User: The target is Pcc1, an archaeal protein annotated as a transcription factor. Its site spans a helical face and the neighboring strands.

Target sequence: MPKAVLHLDTPHEAAVWSALFPEIGREVPRTHVEISHEAGEIILSIDAADIGALRAALNSYLRWIAVSEDIAKIAGD

Starting minibinder: MIVELEDFILDVVEDDPKGQETLEEIRQDVIDYYNRFKRSEVLLKAPRKERLKFLKRFLREGKEHASQRHVSDYIKYFMKRLEEKIEELQ

The two are predicted to dock like this:
């Protein structure tokens, strides 16, 4: 089973966590997703039935992370 | 496969030989998203007109994501804050 583990070190940890946590497990079929955070780091773990499902899930979460990070930066202006 | 960037570490494991091309595609996807993130930091420091164009594009992309999935109250707040900033700059 393909697996991905993402470690993100971000000054916007709270914003990214709040954006991602409610979405976990809702988006991509054939995947199991876990998220945790501590001390400015977010850890995202994805297990998928196949590499295509893993890629789809990663792209979805990466896009959401990128949007969340950029929105957090702008809101703090 | 390990992708190591300044604030970002991704480890992807795929044992199936048939999946190795897709694994490399994932590497490129990750690099593309990271580079987009770095570019946005530079744009946020740009002159007012350039910042306005970036903020409008960013709001459009955020709304597209929100239409495809449930968004948290935190994201709704940030999107509202973004709309207010755009009006302030116009």
């Amino acid at each position: 089973m393909p697996k991905a583990v993402l470690h993100l070190d971000t000054p916007h940890e709270a914003a990214v966590w709040s954006a991602l946590f409610p979405e976990i497990g809702r988006e991509v079929p054939r995947t199991h997703v876990e998220i945790s955070h501590e001390a400015g780091e977010i850890i995202l773990s994805i297990d998928a039935a196949d590499i295509g499902a893993l890629r789809a899930a990663l792209n979805s979460y990466l896009r959401w992370i990128a949007v969340s990070e950029d929105i957090a930066k702008i809101a703090g202006d | 496969m390990i992708v190591e960037l300044e604030d970002f570490i991704l480890d992807v494991v795929e044992d199936d030989p048939k999946g190795q091309e897709t694994l490399e595609e994932i590497r490129q996807d990750v690099i593309d998203y990271y580079n987009r993130f770095k570019r946005s930091e530079v744009l946020l420091k740009a002159p007012r007109k350039e910042r306005l164009k970036f903020l409008k594009r960013f709001l459009r992309e955020g709304k597209e994501h929100a239409s495809q999935r449930h968004v948290s109250d935190y994201i709704k707040y940030f999107m509202k804050r973004l709309e207010e900033k755009i009006e302030e700059l116009q």

How does the binder sit on it?

Advisor: The structures and binding effects discussed here are all computed predictions, and none is measured. A binder strand pairs with the target backbone from K3 to D9. Binder helix 1 runs from target I51 and R55 to D70 and K73, while helices 2 and 3 cover the area around target A15, W64, I71 and I74.

User: Call the best design so far the parent, with every swap made in the binder. What does F37R do?

Advisor: It is expected to enhance affinity. On helix 1, F37 rests against target E69 and K73, whereas arginine makes a salt bridge with E69. A complementary charge probably suits this polar patch better than a hydrophobic ring. This candidate becomes the parent.

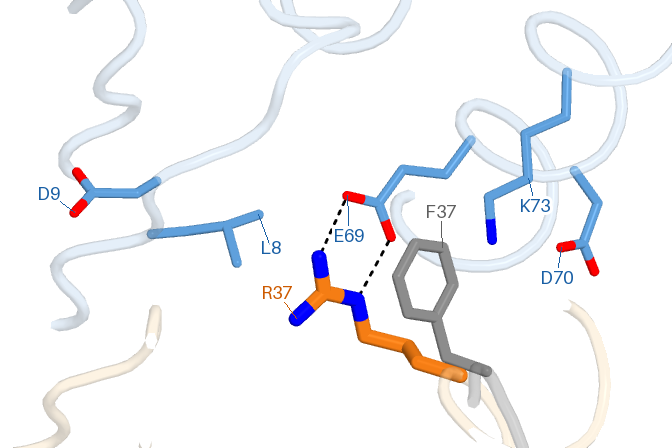
F37R near target E69 and K73, with the old side chain gray, the new one orange and target residues blue. Only one of the repeated predictions is pictured each time, with dashes for its possible hydrogen bonds; a bond that most other predictions lack is treated as absent in the text.

User: And F58I, on helix 2?

Advisor: That brings a large predicted gain and is kept. Phenylalanine touches target V67, D70, I71 and I74; isoleucine touches only D70. Elsewhere, binder S72 gains a hydrogen bond to the target S18 backbone, though binder E41 loses its salt bridge to K73. The rigid ring may have kept the surrounding surfaces from settling together.

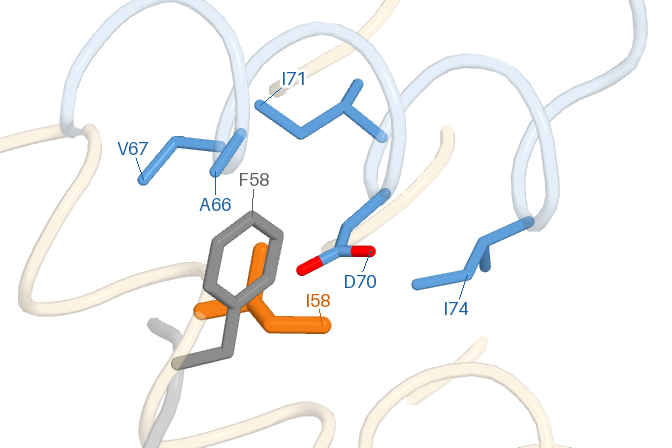
F58I beside target V67, D70, I71 and I74.

User: What about L10F, in the pairing strand?

Advisor: Predicted affinity is about the same. The ring keeps leucine's contacts with target L6 and L58 and adds A4, but leucine apparently covers this hydrophobic spot well enough. The parent stays.

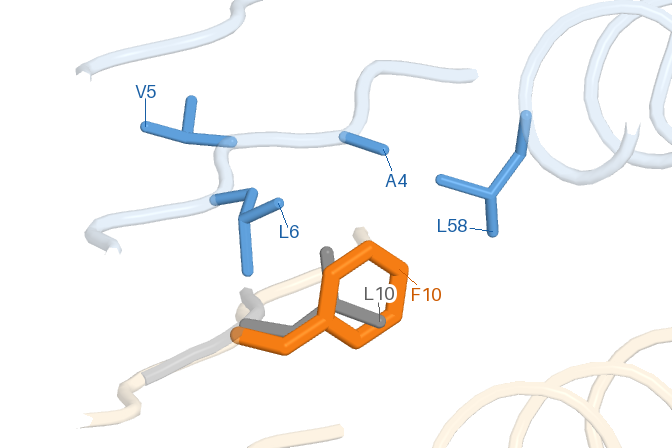
L10F among target A4, L6 and L58.

User: How do E25W, Y33F and L55Y fare together?

Advisor: The predicted effect is positive, and all are carried forward. On helix 1, W25 lies against target R55 without the former salt bridge, and F33, lacking tyrosine's hydroxyl, adds target I65 to its nonpolar neighbors L62 and A66. On helix 2, Y55 keeps leucine's contact with target I74, which binder F54 and I58 now also reach. Better hydrophobic coverage may be responsible, but no single swap can take the credit.

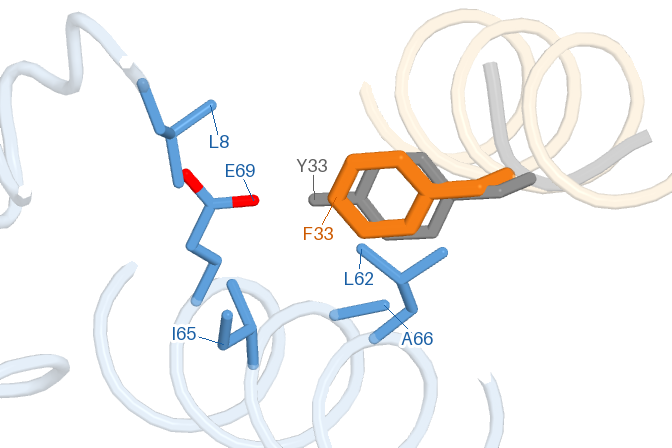
Y33F beside target L62, I65 and A66.

User: What of V13A, Y74F and F78A?

Advisor: Little change in affinity is expected, so the parent stands. A13 keeps the backbone hydrogen bond to target K3. On helix 3, F74 meets target A14, A15 and S18 as tyrosine does, while A78 trades the ring's broad contact for a graze of target I71 and A75. The contacts don't explain why that costs so little.

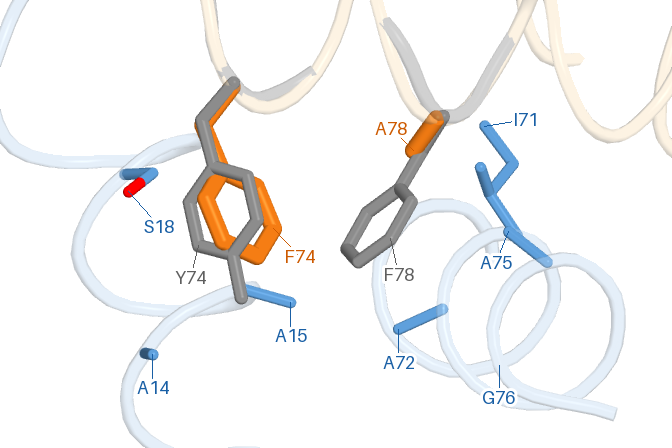
F78A and Y74F near target A15, S18, I71 and A75.

User: And D11E, V13E and I75M?

Advisor: The predicted effect is neutral, and none is kept. The strand positions still bond to target V5 and K3 through the backbone, which plausibly makes their side chains easy to exchange. On helix 3, M75 stays on target S18 and A19 but trades W64 for S68 and I71.

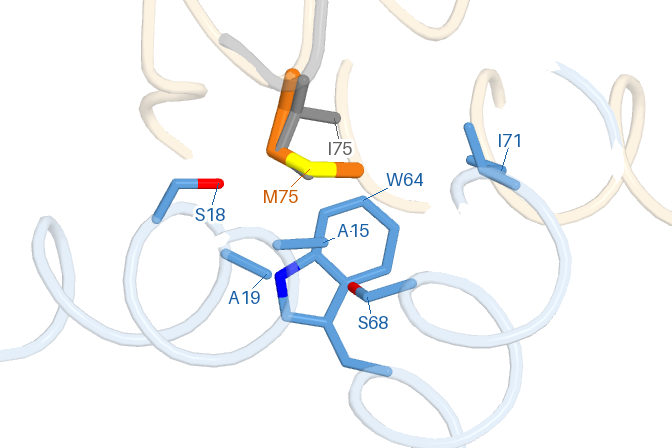
I75M among target A19, W64, S68 and I71.

User: What happens with R36F, I75H and K85M?

Advisor: There is a large predicted loss, and the candidate is dropped. On helix 1, F36 still touches target A66 but cannot make arginine's salt bridge to D70. On helix 3, H75 holds target W64 but loses S18 and A19, while M85 remains against I74. The missing charge pair and a polar ring in a largely nonpolar spot are both plausible causes.

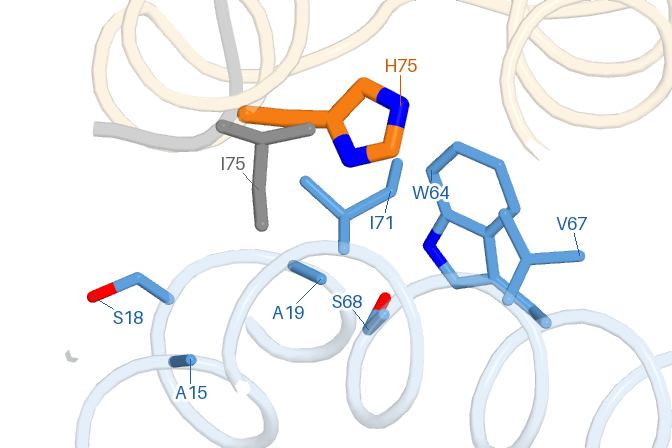
I75H near target S18, A19 and W64.

User: How about T22V with W25Q?

Advisor: Affinity is expected to hold level, leaving the parent in place. On helix 1, V22 meets target I51 and R55 just as the similarly shaped threonine does. Q25 stays against R55 and adds a hydrogen bond to it, suggesting that tryptophan's bulk is dispensable.

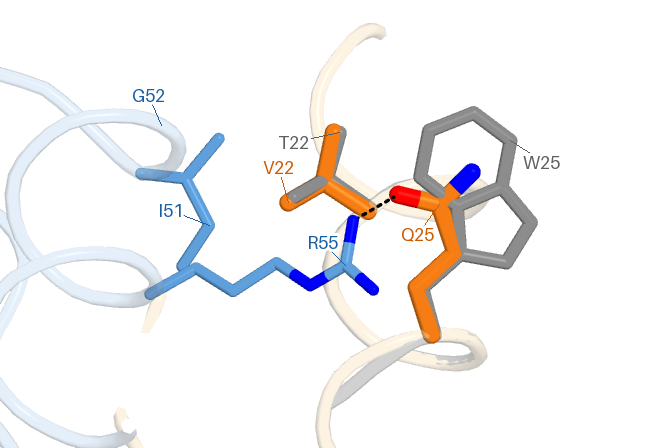
T22V and W25Q beside target I51 and R55.

User: What do D11A, Y74I and F78W give?

Advisor: Neither a predicted gain nor a loss, so they are set aside. A11 preserves the backbone bond to target V5. Binder I74 keeps target S18 but gives up A14 and A15, and W78 covers target A15, I71 and A75 while losing A72 and G76. This part of helix 3 seems tolerant of different shapes.

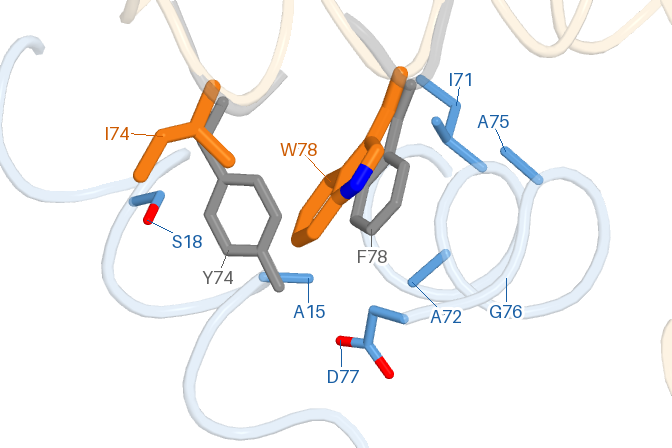
F78W and Y74I near target A15, S18, I71 and A75.

User: And S40W, on helix 1?

Advisor: It is predicted to destabilize the complex greatly. Serine's hydrogen bond to target D70 disappears, and tryptophan leans on K73 instead. Binder L44 and F54 also lose contact with target I74 and D70, respectively. The bulky ring probably pries open a close fit, and the parent keeps S40.

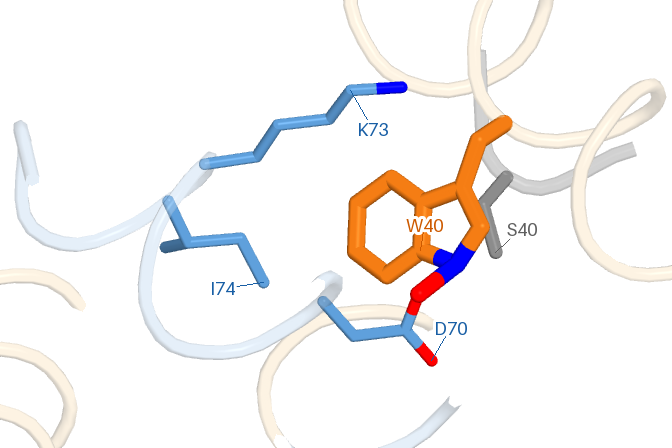
S40W beside target D70, K73 and I74.

User: What does F33V do?

Advisor: Predicted affinity hardly moves, and F33 stays. Valine reaches target L62 but no longer I65 or A66. Binder F8 and L10 pick up target L62 and L58, which may compensate.

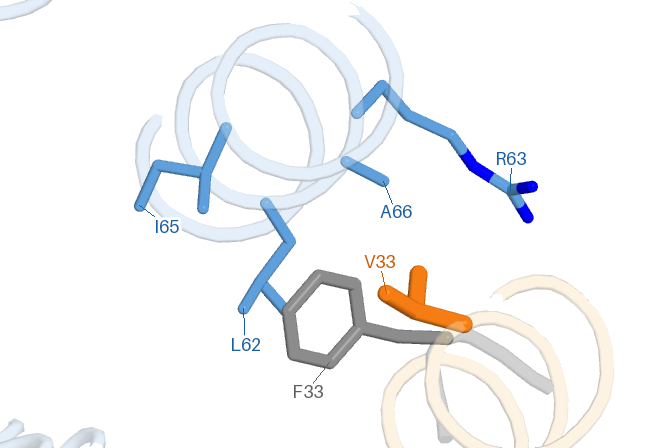
F33V near target L62, I65 and A66.

User: And H65S, on helix 2?

Advisor: No real change in affinity is expected. Serine loses histidine's contact with target R63 but retains W64, which binder V71 now touches too. The ring appears nonessential, though the parent keeps it.

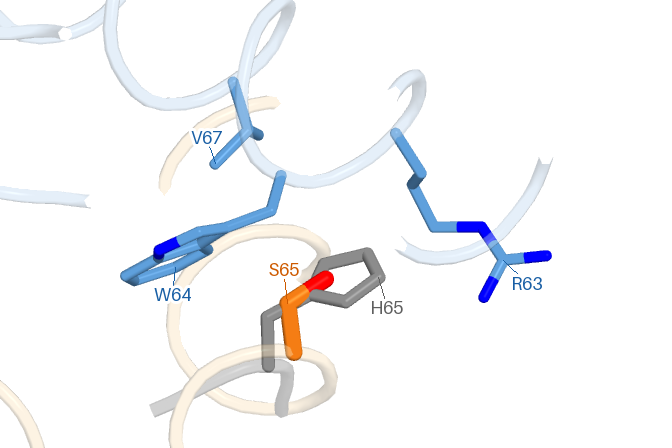
H65S beside target R63 and W64.

User: How does S40T compare with the parent?

Advisor: Its predicted effect is neutral, so it is not adopted. Threonine preserves the hydrogen bond to target D70 and also nestles against that residue. Set beside tryptophan, this suggests the position suits a small side chain bearing a hydroxyl.

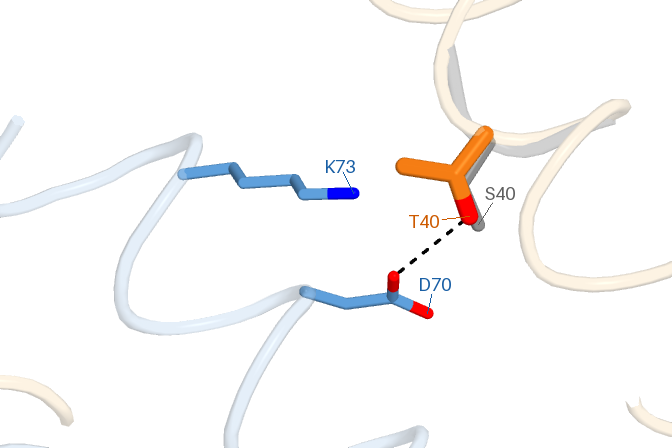
S40T next to target D70 and K73.

User: What about D7Q, D29V and Y74L?

Advisor: Predicted affinity is much the same, although the binder shifts its position. Q7, in the loop before the strand, loses the backbone bond to target D9. On helix 1, V29 exchanges a salt bridge to target R55 and a hydrogen bond to N59 for contact with L62. L74 retains only target S18. A new salt bridge from binder E61 to target R63 may offset some of this. The parent is unchanged.

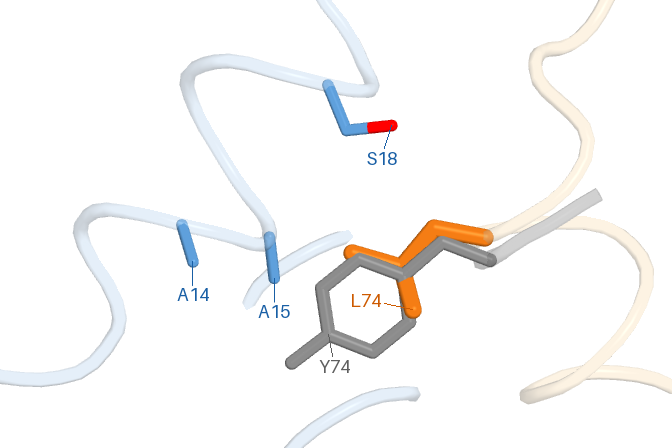
Y74L near target A14, A15 and S18.

User: And G19A with W25E?

Advisor: This pair is predicted to stabilize the complex and joins the parent. E25 restores the salt bridge to target R55, while A19, like glycine, only brushes target I51. Charge pairing may help, as may alanine's greater preference for a helix. The strand also rearranges, losing backbone bonds to target H7 and D9, so the cause is uncertain.

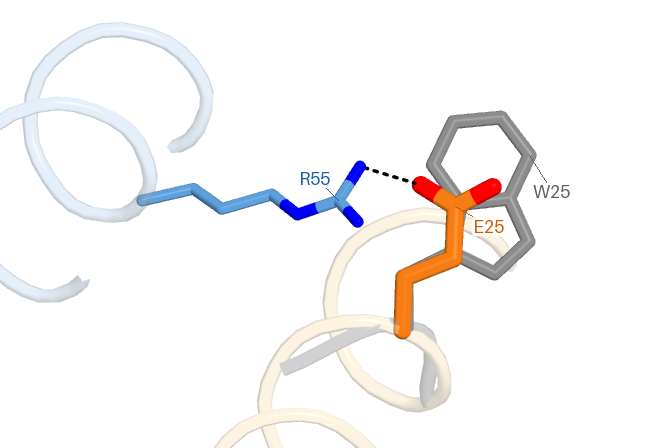
W25E beside target R55.

User: What comes of L44I, Y74R and K85I?

Advisor: The candidate is expected to match the parent in affinity and does not replace it. On helix 1, I44 keeps target I74 but loses K73. R74 gives up target A15 and hydrogen-bonds to S18, while I85 touches target A75 as well as I74. These small trades may cancel out.

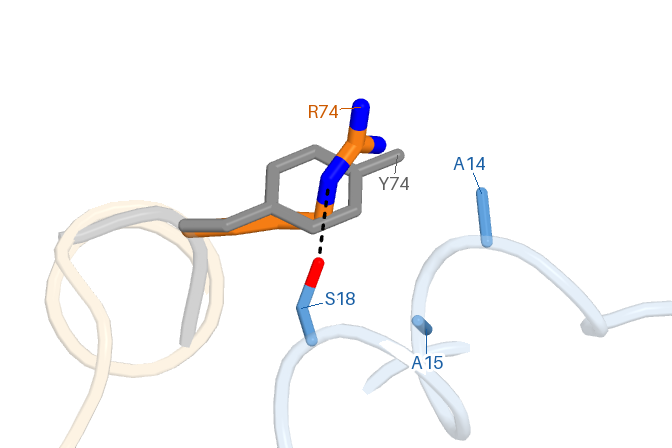
Y74R near target A14, A15 and S18.

User: How about A19F, I58R and I75V?

Advisor: Together they are expected to reduce affinity, and are discarded. F19 makes fuller contact with target I51. R58 leaves target I71 and I74 for V67 and a salt bridge with D70, and V75 still meets target A19 and W64. The strand's contacts change too, but nothing clearly accounts for the loss.

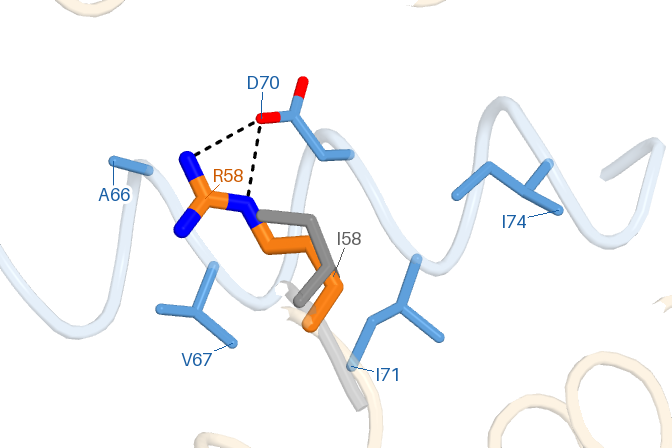
I58R among target V67, D70, I71 and I74.

User: And F8V, V13E and F78L?

Advisor: They yield a predicted gain and form the new parent. Binder F8 spreads over target A4, V5, L6 and L58, whereas V8 only skims the target strand. E13 gains a backbone bond to target K3, and those to H7 and D9 return. L78 keeps target I71 and adds A72, releasing A15, A75 and G76. Restored strand pairing is a plausible cause, though the swaps' shares cannot be separated.

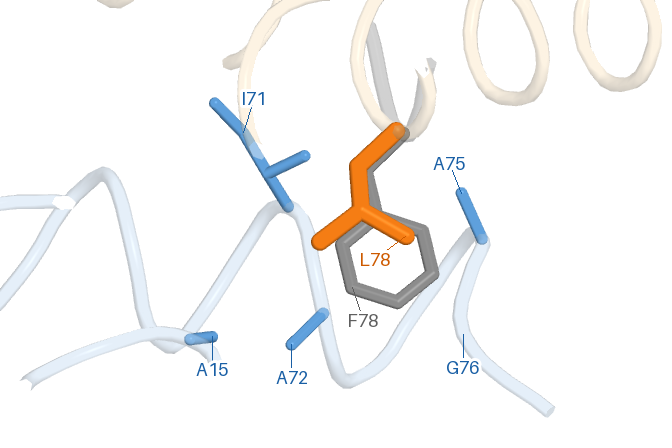
F78L near target A15, I71, A72 and A75.

User: What does I58R do alone?

Advisor: Its predicted effect is neutral, so I58 stays. Arginine again exchanges target I71 and I74 for V67 and a salt bridge to D70. Binder R36 loses its own bridge to D70, so the arginines may compete. This hints that I58R alone does not explain the earlier loss, although the parent differs.

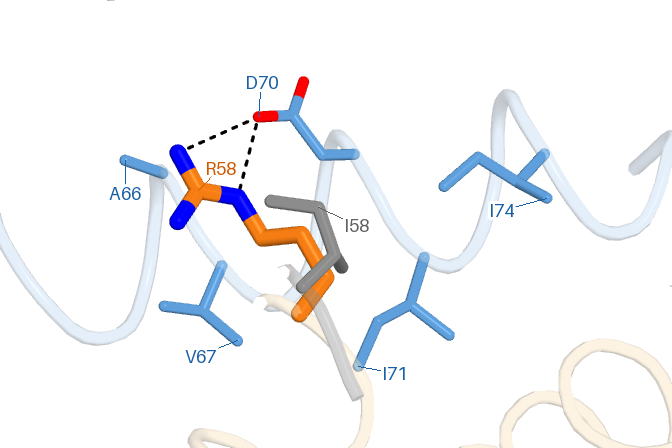
I58R beside target V67, D70, I71 and I74.

User: Which design comes out best overall?

Advisor: The current parent, with a large predicted gain over the start. It carries F8V, V13E, G19A, Y33F, F37R, L55Y, F58I and F78L, with position 25 back at glutamate.

Its sequence: MIVELEDVILDVEEDDPKAQETLEEIRQDVIDFYNRRKRSEVLLKAPRKERLKFYKRILREGKEHASQRHVSDYIKYLMKRLEEKIEELQ

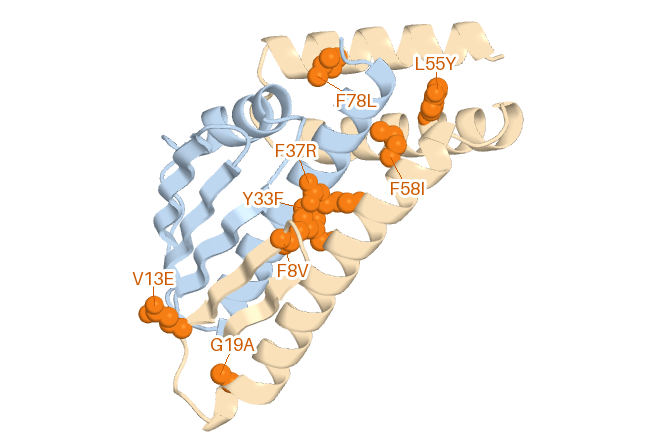
The whole final complex, with the target pale blue, the binder pale orange and side chains that differ from the start as orange spheres.

User: So what does this target want from a binder?

Advisor: The predictions favor a strand whose positions 7, 9, 11 and 13 pair with the backbone of target D9, H7, V5 and K3, with considerable side-chain freedom at 11 and 13. Along helix 1, they favor complementary charges: acidic residues at 25 and 29 facing target R55, though both can be replaced in some combinations, and arginines at 36 and 37 facing target D70 and E69. Position 40 does best with serine or threonine bonding to D70.

Nonpolar side chains complete the modelled interface: binder 10 against target L6 and L58, 33 against L62, 75 against A19 and W64, and 78 against I71. At binder 58, isoleucine is strongly favored over phenylalanine, and arginine is tolerated. Binder 74 accepts varied side chains.

The predictions argue most clearly against bulky rings at binder 40 and 58, and against the combination that removes R36 and puts histidine at 75. A larger side chain or an added contact does not by itself bring a predicted gain.